Tuning a nanobody against a bacterial Imm33-like domain-containing protein

The target, an Imm33-like domain-containing protein or one domain of it: MADDPAALRTQQEALCARHGLQAVEPEEMVAVAMSTLGRMPIYGTRIALSEGDNVSWFFHCGEYSDADDFYQPLHAAHLSTYLPSVLPYLRLPPGARFIIDAAGYEDIWMA

The starting nanobody: QVQLQESGGGLVQPGGSLRLSCAASGFTISGYNMYWVRQAPGEGREWVSVIYSRGDRTYYADSVKGRFTIARDNVKNTLYLLMDSLKSDDTAVYYCAAGDRSREFPPIPQHWGQGTQVTVSS

Computed backbone of the complex, before any changes:
């Protein structure tokens, strides 16, 4: 399922439609707090891109840290390996927030 | 003005229990993600527990699972941490914190109390 791009796109667009949101293409790069992988819950934050920036998505698991190196760049294509559970949310528009876990919790809102 | 005030800390023997309270003013806690965070001497902050505004979903650090319970009382606008089976490793200043869902970034609690000391010693 995660390896079928057309099925994933359909899932992503359906999620946006269920929330009354316009789907927005994700960038090729995302930011992931790699040291936090494996913790719960998973947070996703999509910010508006500033001129010159190529990353709008920020993901971390469990506790946030304000350390300068908390987030690392990652190609979005590698999310299927490192953090597959966020894949359905990638087309949520800038301003989107979500919190999810492995037991079905899902909270999506726009900031 | 948003304010959080912790109370209920103190000295307790190993195996003992405490209830921490966090009285909130200037906002309604039911709309916020509410956190307990602790800091032991010479250490960084450690996330202890959270209760999320949607569905009152709770999470606990592995070090406290089964011993601590987070709860909120929306009528009293107060957050609680029920601590049982206390160990010396639980000695810390405990902070109450609130996360405003409207904040763009970073995704951290924006409002913090001043803390209450818990000391577990024989």
């Amino acid at each position: 399922m995660a390896d079928d791009p057309a099925a994933l796109r359909t899932q992503q667009e359906a999620l946006c439609a269920r929330h009354g949101l316009q789907a927005v293409e994700p960038e090729e790069m995302v930011a992931v707090a790699m040291s936090t992988l494996g913790r719960m819950p998973i947070y996703g934050t999509r910010i508006a891109l500033s001129e010159g920036d190529n990353v709008s998505w920020f993901f971390h698991c469990g506790e946030y840290s304000d350390a300068d190196d908390f987030y690392q760049p990652l190609h979005a294509a590698h999310l299927s390996t490192y953090l597959p559970s966020v894949l359905p949310y990638l087309r949520l528009p800038p301003g989107a927030r979500f919190i999810i876990d492995a037991a079905g919790y899902e909270d999506i809102w726009m900031a | 003005q948003v304010q959080l005030q912790e109370s209920g800390g103190g000295l307790v023997q190993p195996g003992g229990s405490l209830r921490l309270s966090c009285a909130a003013s200037g906002f309604t806690i039911s709309g916020y993600n509410m956190y307990w965070v602790r800091q032991a001497p010479g250490e960084g902050r450690e996330w202890v527990s959270v209760i999320y505004s949607r569905g009152d979903r709770t999470y606990y650090a592995d070090s406290v699972k089964g011993r601590f319970t987070i709860a909120r009382d929306n009528v009293k606008n107060t957050l609680y941490l029920l601590m049982d089976s206390l160990k010396s490793d639980d000695t810390a200043v405990y902070y109450c914190a609130a996360g405003d869902r409207s904040r763009e970034f970073p995704p951290i609690p924006q409002h913090w109390g001043q803390g209450t000391q818990v000391t577990v010693s024989s």

The site spans several target strands and adjoining loops. The nanobody's CDR2 lies against target P41, Y43, I99, D101 and Y105, while CDR3 reaches T45, F58, Y64, Y71, R97, D107 and W109. Numbering is sequential along each chain, and every substitution is in the binder. All structures and outcomes here reflect a computer prediction of the interface rather than an experiment. Each round modifies the reference, the best design so far.

What do N33L, Y35F, Y59I and E104R do together? Computed binding goes down sharply. In the reference, binder Y59 rests on target P41 and hydrogen-bonds to D101, and binder E104 makes a backbone hydrogen bond to target R97. The other two positions only graze the target. The variant has no reliable pose, but isoleucine's inability to bond to target D101 may contribute.

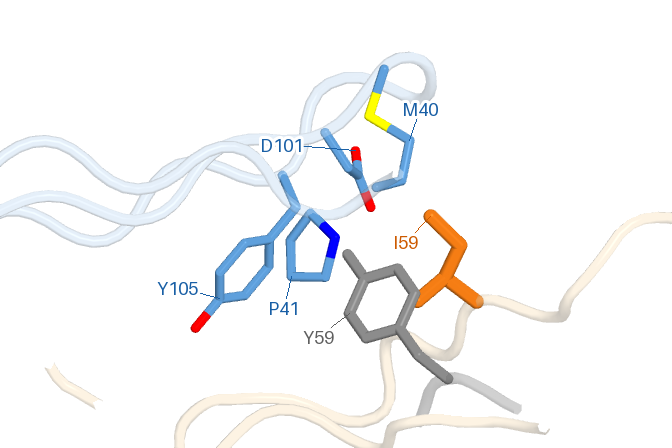
Y59I near target M40, P41, D101 and Y105, with the old side chain gray, the new one orange and target residues blue. The close-ups each come from a single predicted structure, whose polar contacts are dashed; the text goes by what most predictions agree on, which may be fewer bonds.

How do Y59F and I108V fare? They make a poorer predicted binder. Phenylalanine touches target M40 and D101 but lacks the hydroxyl that bonded to D101, while valine keeps the contact with target Y64. Elsewhere, binder Y35 replaces Y52 in bonding to target Y43, and binder W47 loses its backbone bond to target E63. The missing hydroxyl is a plausible cause.

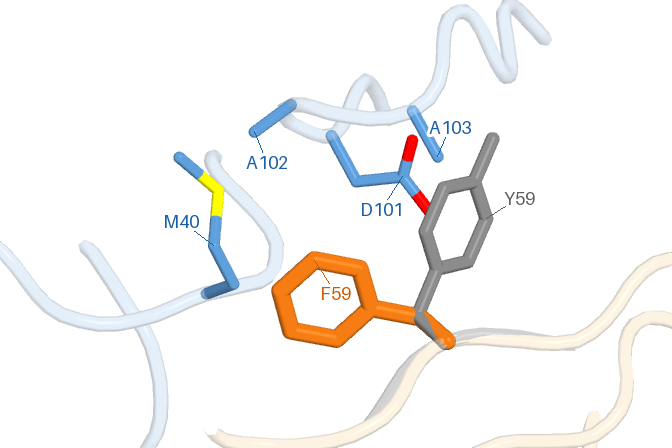
Y59F near target M40 and D101, with the old binder overlaid on the new pose.

What follows from E104P and F105P? The pair is expected to hurt badly, and the binder cannot be placed with confidence. Binder F105 had nestled against target T45, I47, F58 and Y71. The prolines remove that ring and constrain the backbone, possibly disturbing the neighbouring bond to target R97.

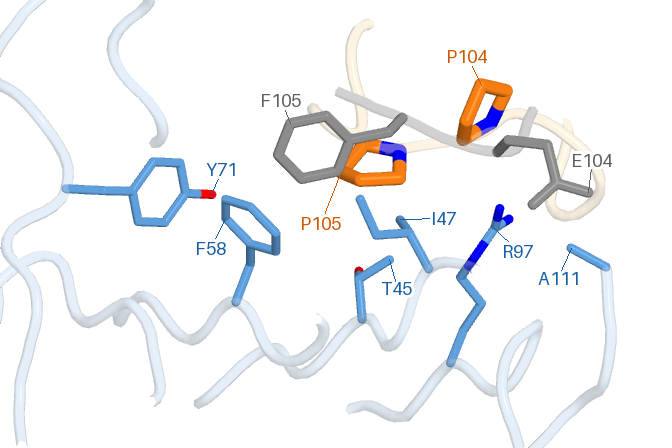
F105P and E104P with target T45, I47, F58, Y71 and R97.

What about R101S, R103F, F105N and P106G? Computed binding falls steeply, leaving no trustworthy pose. The substitutions remove the arginine that pairs with target D107 and lies against W109, along with the binder's F105 ring and a proline touching target Y64. Binder R103 had a backbone bond to target R97. No single change can be blamed.

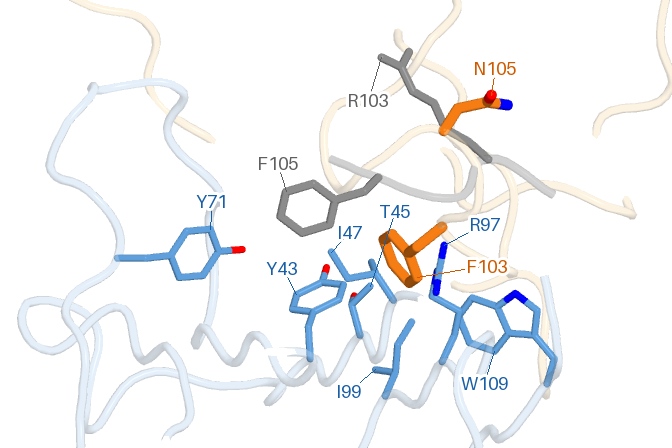
F105N and R103F near target T45, Y71 and R97, with the variant overlaid on the earlier pose.

Do Y35H and Y52N help or hurt? They are expected to hurt greatly. Binder Y35 only brushed target Y43, whereas binder Y52 bonded to it and also covered target P41, I99 and Y105. The new pose is uncertain, but small, polar asparagine may suit this largely hydrophobic patch poorly.

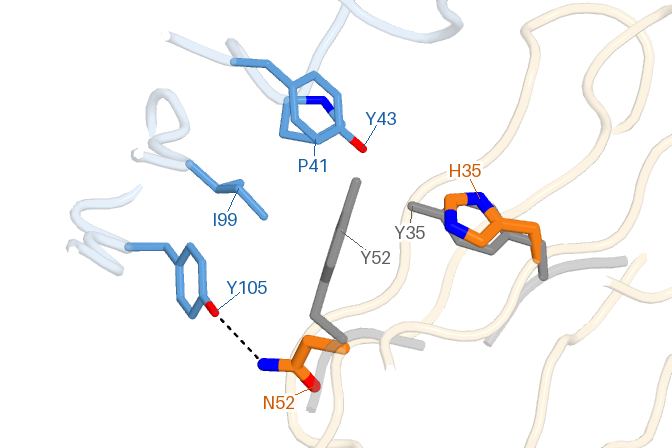
Y52N and Y35H with target P41, Y43, I99 and Y105.

What happens with R57H and Y59F? Computed binding goes down. The reference holds target D101 through both a salt bridge from binder R57 and a hydrogen bond from binder Y59. No dependable pose emerges, though mostly neutral histidine and nonpolar phenylalanine presumably offer that carboxylate less.

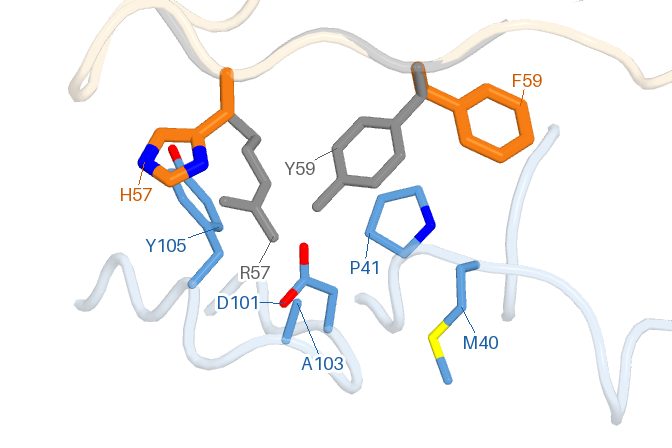
Y59F and R57H near target P41, D101 and Y105, with the variant overlaid on the earlier pose.

How does Y35H do alongside P106Q? This is a much poorer predicted binder, with no settled pose. The old contacts, a light touch on target Y43 and packing against target Y64, hardly explain so large a drop.

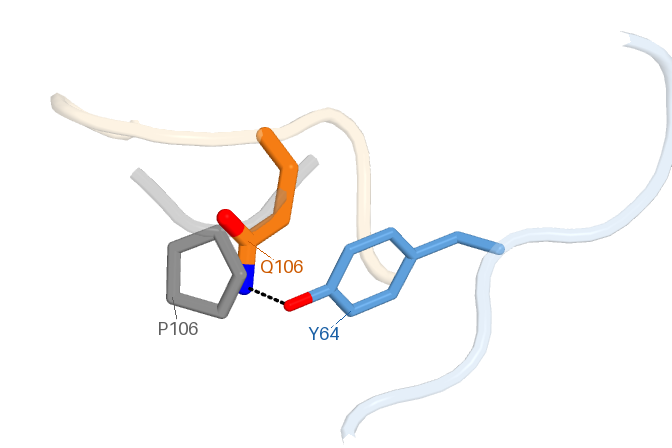
P106Q with target Y64.

What comes of R101L and F105Q? Computed binding drops a long way, and the pose is unresolved. Leucine cannot form a salt bridge with target D107, and polar glutamine probably suits the patch around target F58 and Y71 less well than phenylalanine. Either could be responsible.

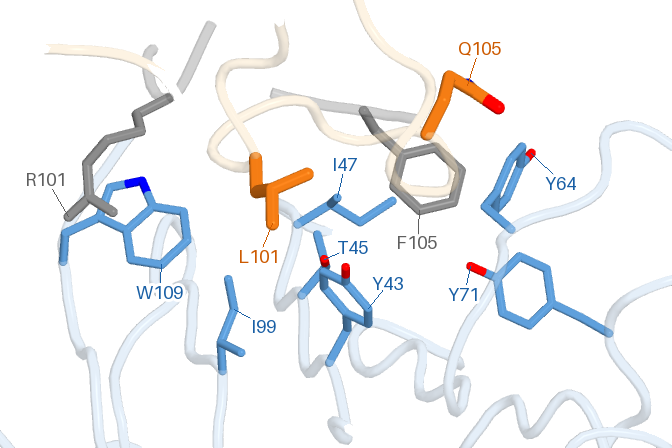
F105Q and R101L near target T45, Y71 and W109, with the variant overlaid on the earlier pose.

What do Y52L and R54K bring? Computed binding goes up sharply, and both enter the reference. Leucine gives up target P41 and Y43 but keeps I99 and Y105, suggesting that a compact hydrophobic side chain is enough. Lysine retains the backbone bond to target Y105 and the contact with D107, and adds a hydrogen bond to the backbone of target E106. That bond may help, but neither substitution is tested alone.

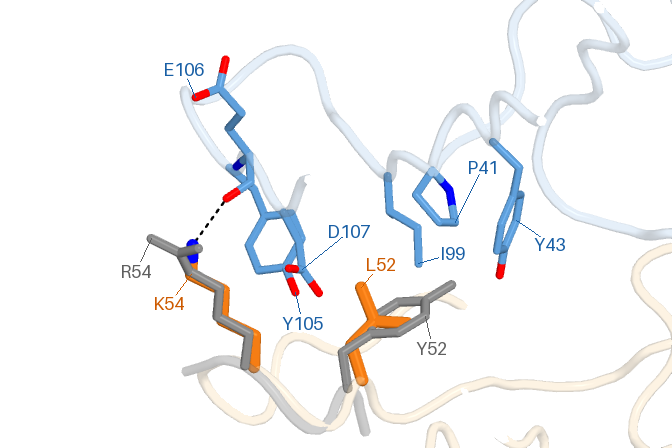
Y52L and R54K with target Y43, I99, Y105, E106 and D107.

How do R103S and P106V compare with this reference? They give a poorer predicted binder. Serine loses the backbone bond to target R97 and only skims R97 and A111. Valine touches target W109, where proline touched Y64. The lost bond may have helped anchor the loop.

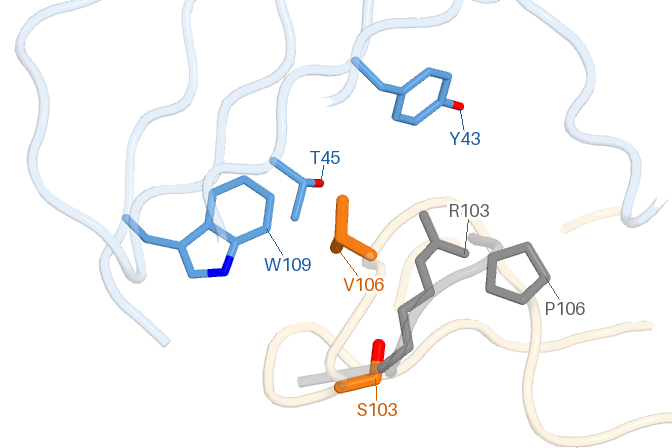
P106V and R103S near target Y43, T45 and W109, with the old binder overlaid on the new pose.

What is the effect of P107V and I108R? Computed binding stays about level, so the reference stands. Valine trades target H60 and Y64 for Y43, and arginine lies against target Y64 as isoleucine did. Both positions appear tolerant.

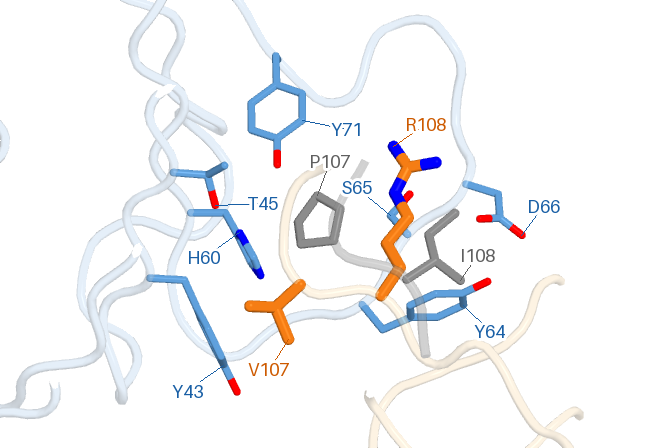
P107V and I108R with target Y43, H60 and Y64.

What happens with F105M, P106V, P107G and I108V? They are expected to help, and all four join the reference. Methionine keeps target T45, F58 and Y71 but loses I47. Binder V106 leaves target Y64 to sit against Y43, G44, R97, I99 and W109, and gains a backbone bond to target T45. Glycine makes little contact, and binder V108 stays on target Y64. P106V reached only target W109 earlier, so its fit seems to depend on its neighbours, perhaps the flexible glycine.

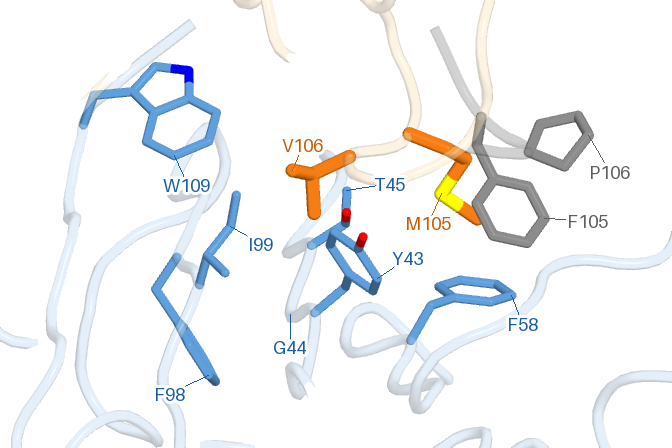
P106V and F105M near target Y43, T45, F58, I99 and W109, with the old binder overlaid on the new pose.

Where do R57L and Y59M lead? The result is a far poorer predicted binder. Leucine still touches target Y105, and methionine target M40 and P41, but both polar links to target D101 vanish. Leaving that charge without a partner is a likely cost. Binder W47 also loses target G62, and binder M105 loses target Y71.

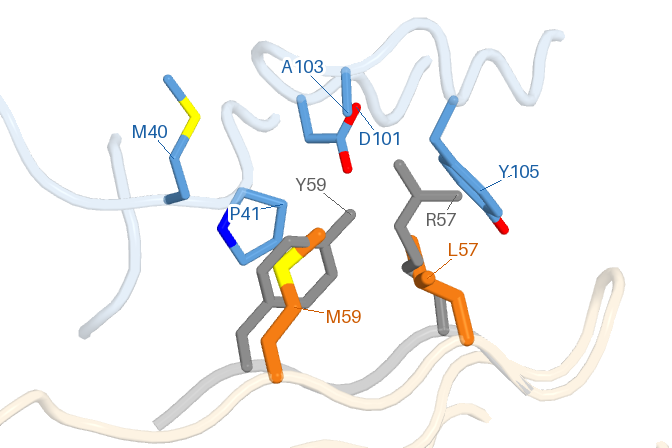
Y59M and R57L with target M40, P41, D101 and Y105.

What about V50W, K54H, R57F and G107Y? They are expected to hurt severely, and no convincing pose is found. Binder V50 and G107 made only glancing contacts near target Y43, so large rings might crowd the interface. The lysine that bonded to target E106 and the arginine that paired with target D101 are also gone.

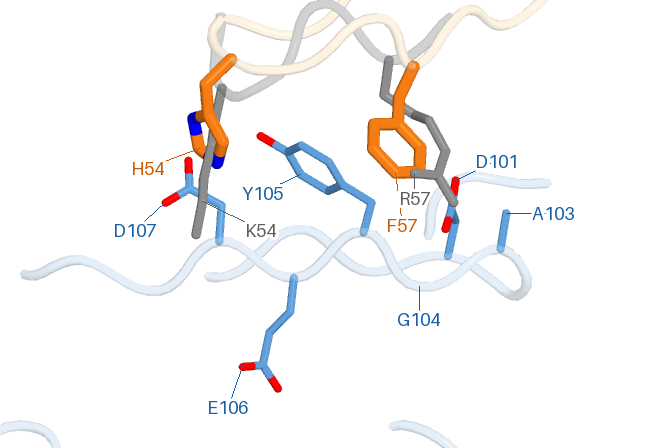
K54H and R57F with target D101, Y105, E106 and D107.

How do Y59N and S102M fare? Computed binding goes down heavily. The pose shifts, neither new residue holds a lasting contact, and binder W47 leaves target G62. Binder S102 had scarcely reached target A111, so losing tyrosine's hold on target M40, P41 and D101 seems the likelier cause.

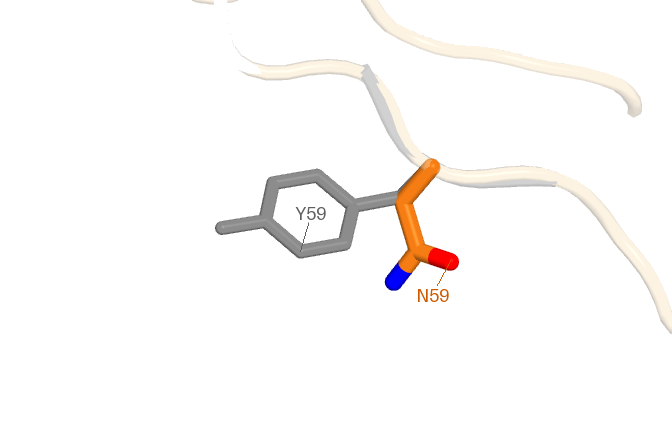
Y59N, with the old binder overlaid on the new pose and no target residue near enough to draw.

Do R57G and S102A help or hurt? They are expected to hurt. Glycine gives up both the salt bridge to target D101 and the packing against target Y105, while alanine, like serine, just brushes target A111. Binder V106 also slips off target G44. The missing side chain at binder position 57 probably matters most.

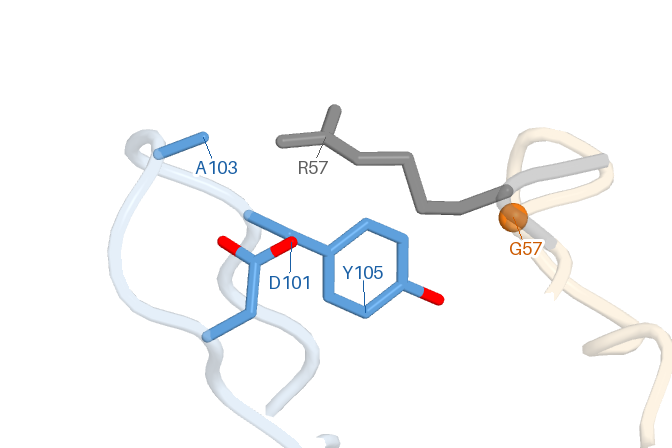
R57G with target D101, A103 and Y105.

What do R57N and V106I do? Computed binding is essentially unchanged, and the reference is kept. Asparagine loses the salt bridge but still touches target Y105. Isoleucine preserves valine's contacts except target G44, and binder M105 loses target Y71. The salt bridge therefore looks dispensable while binder Y59 remains, unless isoleucine offsets its loss.

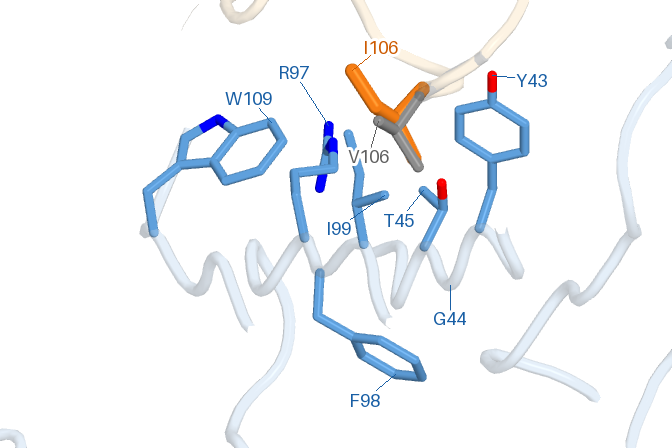
V106I with target Y43, G44, T45, R97, I99 and W109.

The best design carries Y52L, R54K, F105M, P106V, P107G and I108V. It is a far better predicted binder than the start, with a confidently modelled interface.

Its sequence: QVQLQESGGGLVQPGGSLRLSCAASGFTISGYNMYWVRQAPGEGREWVSVILSKGDRTYYADSVKGRFTIARDNVKNTLYLLMDSLKSDDTAVYYCAAGDRSREMVGVPQHWGQGTQVTVSS

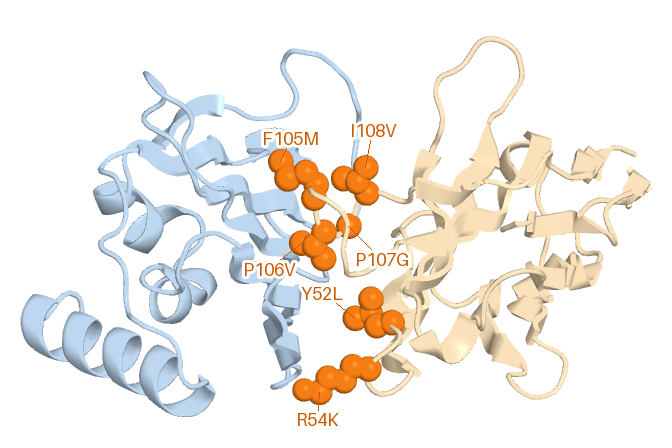
The final complex, with the target pale blue, the binder pale orange and side chains that differ from the start as orange spheres.

What does this target want? Substitutions always come in groups here, so each preference is an inference. In CDR2, the predictions favor leucine at binder position 52 against target I99 and Y105, lysine at 54 reaching the backbone of target E106, and tyrosine at 59 bonding to target D101. Every round that replaces this tyrosine lowers computed binding. Binder position 57 seems to suit arginine or asparagine, polar side chains that still touch target Y105.

In CDR3, the predictions favor keeping binder R101 against target D107 and W109, and the backbone bonds from binder R103 and E104 to target R97. They favor hydrophobic methionine or phenylalanine at binder position 105, then valine or isoleucine at 106 with glycine beside it, while 108 accepts several side chains. They argue against proline or polar residues at binder position 105, asparagine at 52, replacing binder Y35, adding several bulky rings at once, and leaving target D101 without a polar partner.